User: The target is bacterial phosphopantetheine adenylyltransferase.

Target sequence: MSQKLTPRIAVYTGVFDPVHLGHQDLIHRSSELFDKLIVAVGINPDKKTFFDIHERVALLKKVTADYPNVEVHPFTGLAVRFVREMGAKIMVRGLRTLSDMEYEFAMSLMNLNLDPDIETVFLMAREEFSHVSSSLLRQIAMLEGELSRFLDPQVQTALLERAGVRRLAQNSPTNP

Starting minibinder: MSRRRRREIEARKEAVKKAMKLLRELFEAGLIPDDSDGITLSPAAFEQWLDDMEEAFEEWLEEQ

Every effect on binding described here comes from computed structures and their evaluation, not from experiment.

What happens with the binder mutations L to K at position 22 and D to E at position 37?

Model: L22, in the first helix, rests on target A106, while loop residue D37 grazes target T13, G14, N44, R93 and Y103. The pair is predicted to be beneficial, so this variant becomes the parent for further mutations.

K22 keeps its contact, and E37 shifts toward target F75 and A79. Binder D35 trades a salt bridge with target R96 for a hydrogen bond to H23. The loop may fit better, but neither mutation can be credited alone.

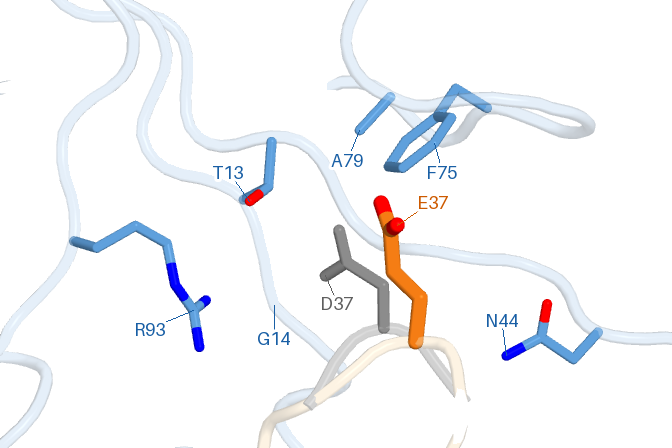
D to E at position 37, with the old side chain gray, the new one orange, and target residues including R93, F75 and A79 blue. These views use one predicted model apiece and draw its polar contacts as dashes; the text goes by what most predictions agree on, which may be fewer bonds.

User: What about V to T at position 16 with L to M at position 26?

Model: On the first helix, V16 touches target M110 and N113, and L26 touches target E102 and Y103. This variant is predicted to destabilize the complex greatly. M26 retains both partners, but T16 leaves N113, and binder R12 loses a hydrogen bond there. Threonine's hydroxyl may suit this greasy patch poorly, though either mutation could be responsible.

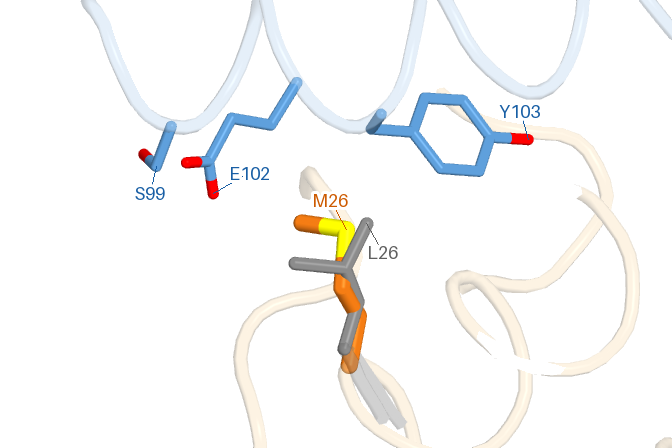
L to M at position 26, beside target S99, E102 and Y103.

User: And Q to R at position 48?

Model: Q48, in the second helix, has no lasting target contact. The mutation is predicted to be neutral, so the parent stays. R48 pairs with target D46, and binder D35 regains target R96, but these salt bridges may only just repay the cost of shedding water.

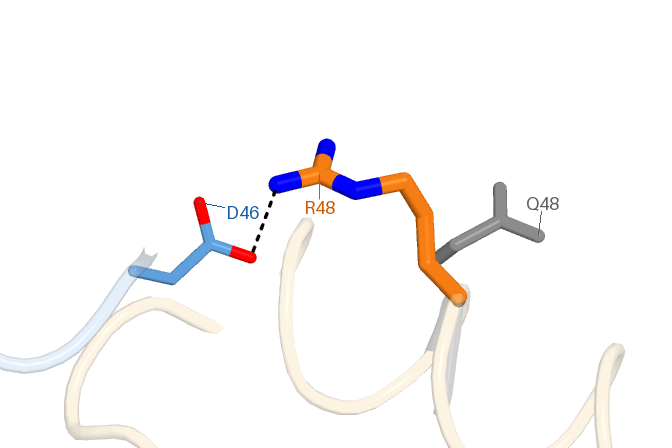
Q to R at position 48, with target D46.

User: How does P to N at position 33 fare?

Model: This loop proline lies against target D100 and Y103. Replacing it is predicted to be deleterious. N33 only brushes target R96, D100 and S133, suggesting that proline's ring supplies useful packing and perhaps stiffens the loop.

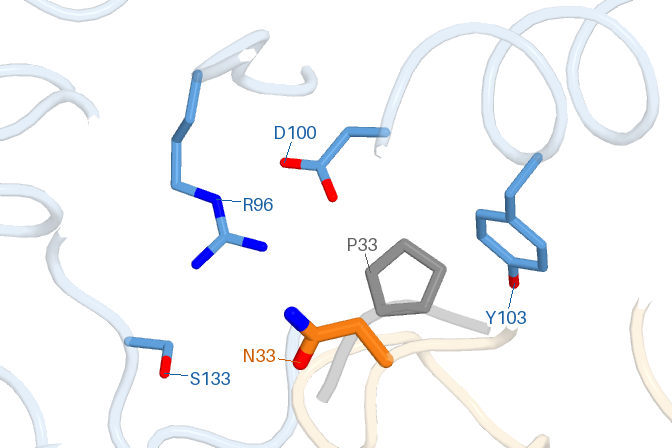
P to N at position 33, among target R96, D100, Y103 and S133.

User: What does I to V at position 32 do?

Model: I32 reaches from the loop to target Y103. Valine is predicted to destabilize the complex. It still meets the ring, but hydrogen bonds from binder R12 to target N113 and binder D35 to target H23 disappear. The shorter side chain may seat the binder differently.

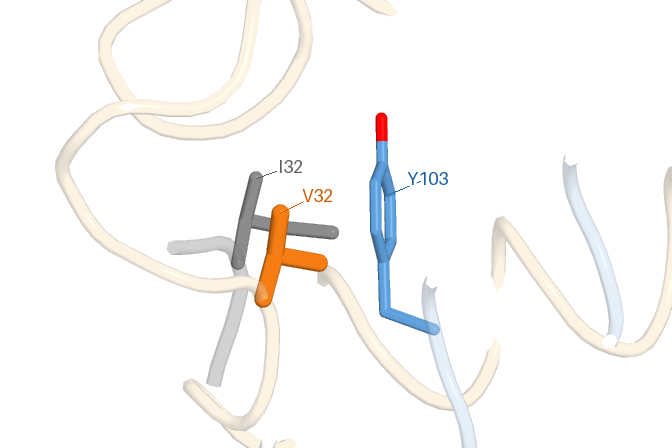
I to V at position 32, next to target Y103.

User: Take D to E at position 52 with M to A at position 53.

Model: In the second helix, D52 skims target L78, while M53 nestles among target L78, M107, M110 and L114. The combination is predicted to be deleterious. Binder E52 and W49 settle against L78, but A53 hardly reaches the target. Emptying that hydrophobic site is the likely cost, although the mutations are not separated.

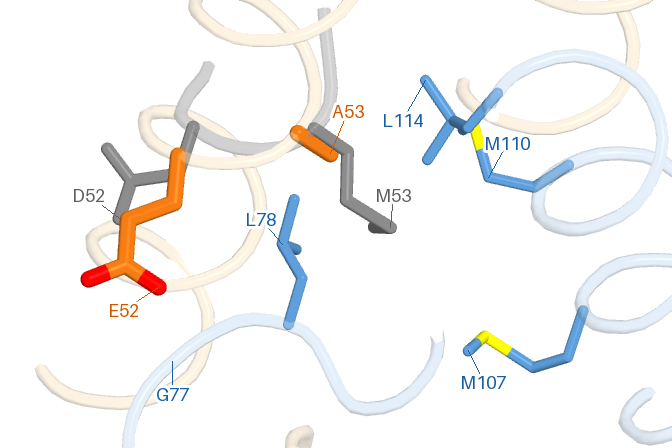
M to A at position 53 and D to E at position 52, with target L78, M107, M110 and L114.

User: What about I to Q at position 32?

Model: The parent's isoleucine leans on target Y103. Glutamine is predicted to be strongly deleterious. It finds no stable partner, and binder R12 loses a hydrogen bond to target N113. Together with valine, this suggests the site needs both hydrophobicity and enough bulk.

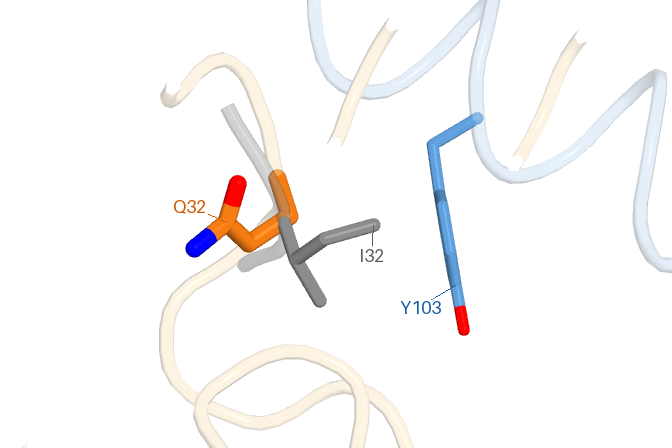
I to Q at position 32, with target Y103.

User: And W to Y at position 60?

Model: W60, late in the second helix, lightly touches target L114. Predicted stability is essentially unchanged, and the parent is kept. Y60 rests on target P116, so one aromatic ring can apparently stand in for another here.

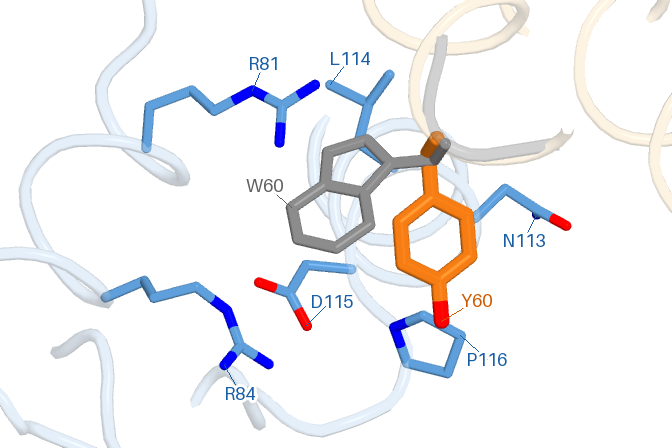
W to Y at position 60, near target N113, L114 and P116.

User: How about V to I at position 16 with L to F at position 26?

Model: V16 sits against target M110 and N113, and L26 against target E102 and Y103. Together the mutations are predicted to destabilize the complex. Those contacts persist, but binder L23 leaves target A106, and binder R12 and D34 lose hydrogen bonds. Extra bulk at either position may nudge the helix outward.

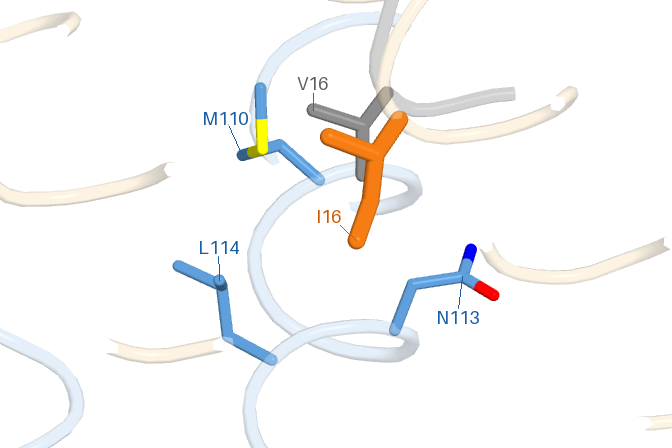
V to I at position 16, beside target M110, N113 and L114.

User: What follows from A to Y at position 15 with L to N at position 26?

Model: A15 contacts target L109, and L26 contacts target E102 and Y103. A large destabilization is predicted. No reliable bound arrangement emerges, so contacts cannot explain it. Tyrosine might crowd the helix, or asparagine might sacrifice nonpolar packing.

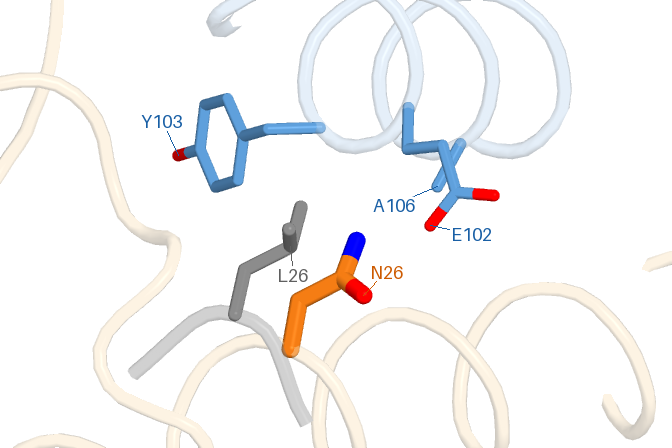
L to N at position 26, with target E102, Y103 and A106.

User: And R to E at position 12 with M to F at position 20?

Model: On the first helix, R12 hydrogen-bonds to the backbone and side chain of target N113, and M20 lies on target M110. This variant is predicted to be highly deleterious. Its placement is uncertain, leaving charge reversal and a bulky ring as possible causes.

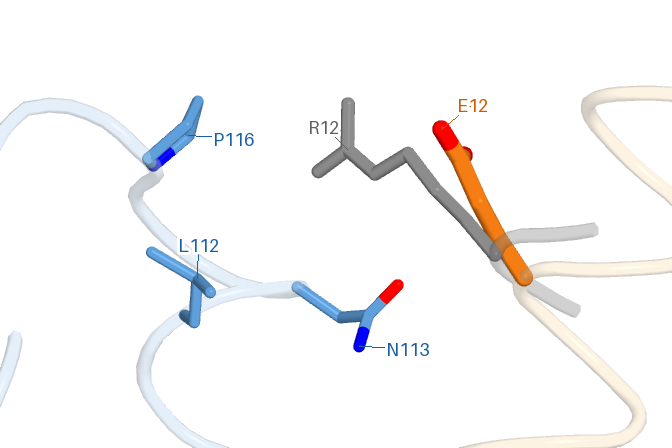
R to E at position 12, with target L112, N113 and P116.

User: What does D to E at position 34 change?

Model: Loop residue D34 touches target S135 and bonds to its backbone. The predicted effect is neutral, so aspartate stays. E34 preserves those contacts, adding target S134 and a salt bridge to R138. Its greater flexibility may offset the gains.

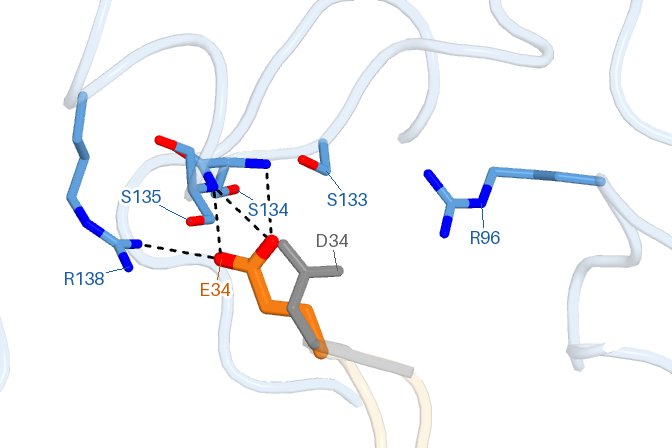
D to E at position 34, near target S134, S135 and R138.

User: How does R to L at position 12 fare?

Model: R12 both packs against and hydrogen-bonds to target N113. Leucine is predicted to destabilize the complex severely. The binder cannot be placed with confidence, but this single mutation suggests that arginine's reach and hydrogen-bond donors matter.

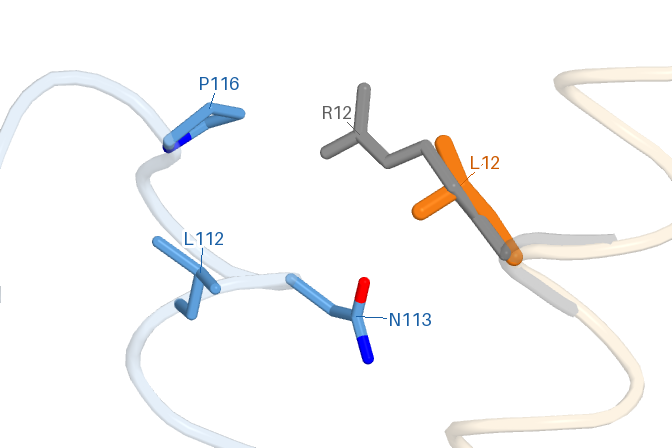
R to L at position 12, with target L112, N113 and P116.

User: Consider I to A at position 32 with A to L at position 56.

Model: I32 meets target Y103, while A56, on the second helix, grazes target L78, R81 and L114. The pair is predicted to be deleterious. A32 still touches Y103 and L56 engages L78, but binder E59 loses its salt bridge to target R81. Reduced bulk at position 32 plausibly contributes, and leucine's own effect is unresolved.

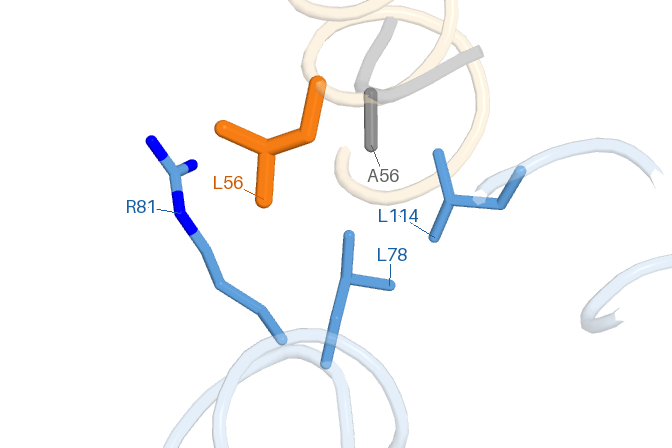
A to L at position 56, beside target L78, R81 and L114.

User: What about E to Q at position 37 with I to L at position 39?

Model: Both loop residues make glancing contacts, E37 with target F75, A79 and Y103, and I39 with target N44 and K47. This variant is predicted to destabilize the complex. Q37 packs against target R93 and M107 and hydrogen-bonds to N111, while L39 brushes target V15 and N44. These contacts do not explain the decline.

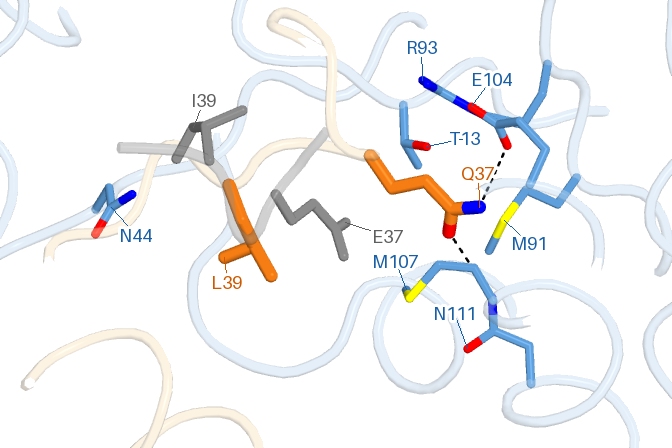
E to Q at position 37 and I to L at position 39, with the old binder overlaid on the new pose near target N44, R93, M107 and N111.

User: And W to M at position 60?

Model: W60 only skims target L114. Methionine is predicted to be neutral and is not adopted. It lies against target L114 and D115, perhaps compensating for hydrogen bonds lost by binder R12, D34 and D35.

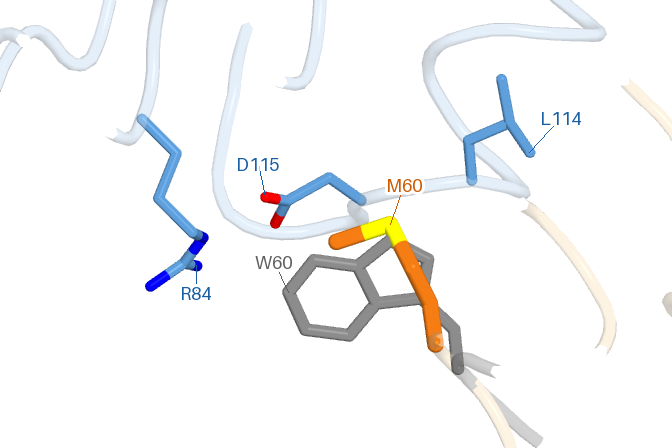
W to M at position 60, with target R84, L114 and D115.

User: What happens with I to G at position 39?

Model: I39 makes faint contact with target N44 and K47. Glycine is predicted to stabilize the complex greatly, and this variant becomes the parent. The backbones of binder S36, E37 and G39 now all hydrogen-bond to target K47. Glycine allows backbone angles that isoleucine resists, probably letting the loop turn its carbonyl oxygens toward the lysine's positive charge.

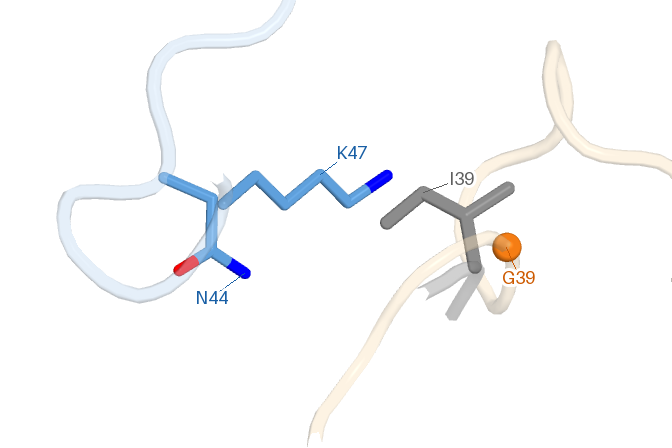
I to G at position 39, beside target N44 and K47.

User: And W to K at position 49?

Model: W49, on the second helix, covers target Y103 and M107. Lysine is predicted to be strongly deleterious. K49 merely grazes target G77 and L78, and binder S36 and E37 lose their bonds to target K47. The large ring likely both fills hydrophobic space and supports the loop.

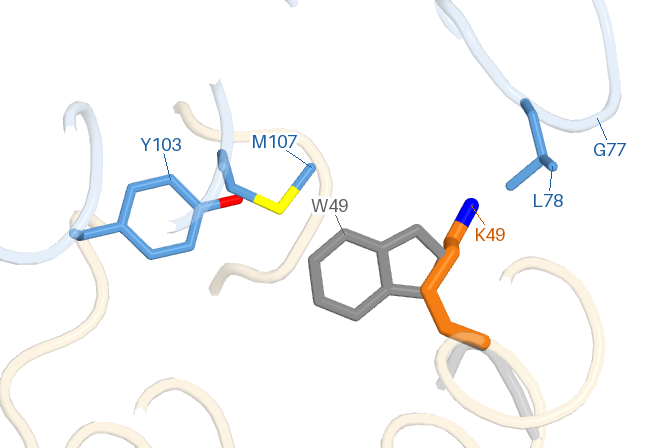
W to K at position 49, with target G77, L78, Y103 and M107.

User: Which design is best overall?

Model: It carries L to K at position 22, D to E at position 37 and I to G at position 39, and is predicted to form a far more stable complex than the starting binder.

Final sequence: MSRRRRREIEARKEAVKKAMKKLRELFEAGLIPDDSEGGTLSPAAFEQWLDDMEEAFEEWLEEQ

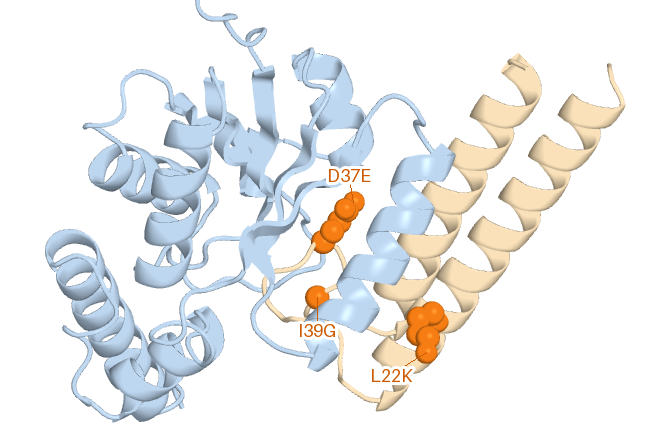
The final complex, with the target pale blue, the binder pale orange and side chains that differ from the start as orange spheres.

User: What does this target want from a binder?

Model: The predictions favor nonpolar side chains over target Y103, M107, M110 and L114. Single mutations support a full-sized I32, a rigid P33 and an aromatic W49 in the binder. Paired mutations suggest, less firmly, keeping the long M53 and the aliphatic V16 and L26.

Among polar contacts, they favor binder R12 bonding to target N113, and glycine at position 39 so the loop backbone can gather around target K47. Binder K22 and E37 are supported only as a pair.

Binder positions 34, 48 and 60 tolerate the replacements tried, and extra salt bridges bring no clear predicted gain. The predictions argue against replacing R12, crowding the first helix's contact face, or making the hydrophobic anchors smaller or polar.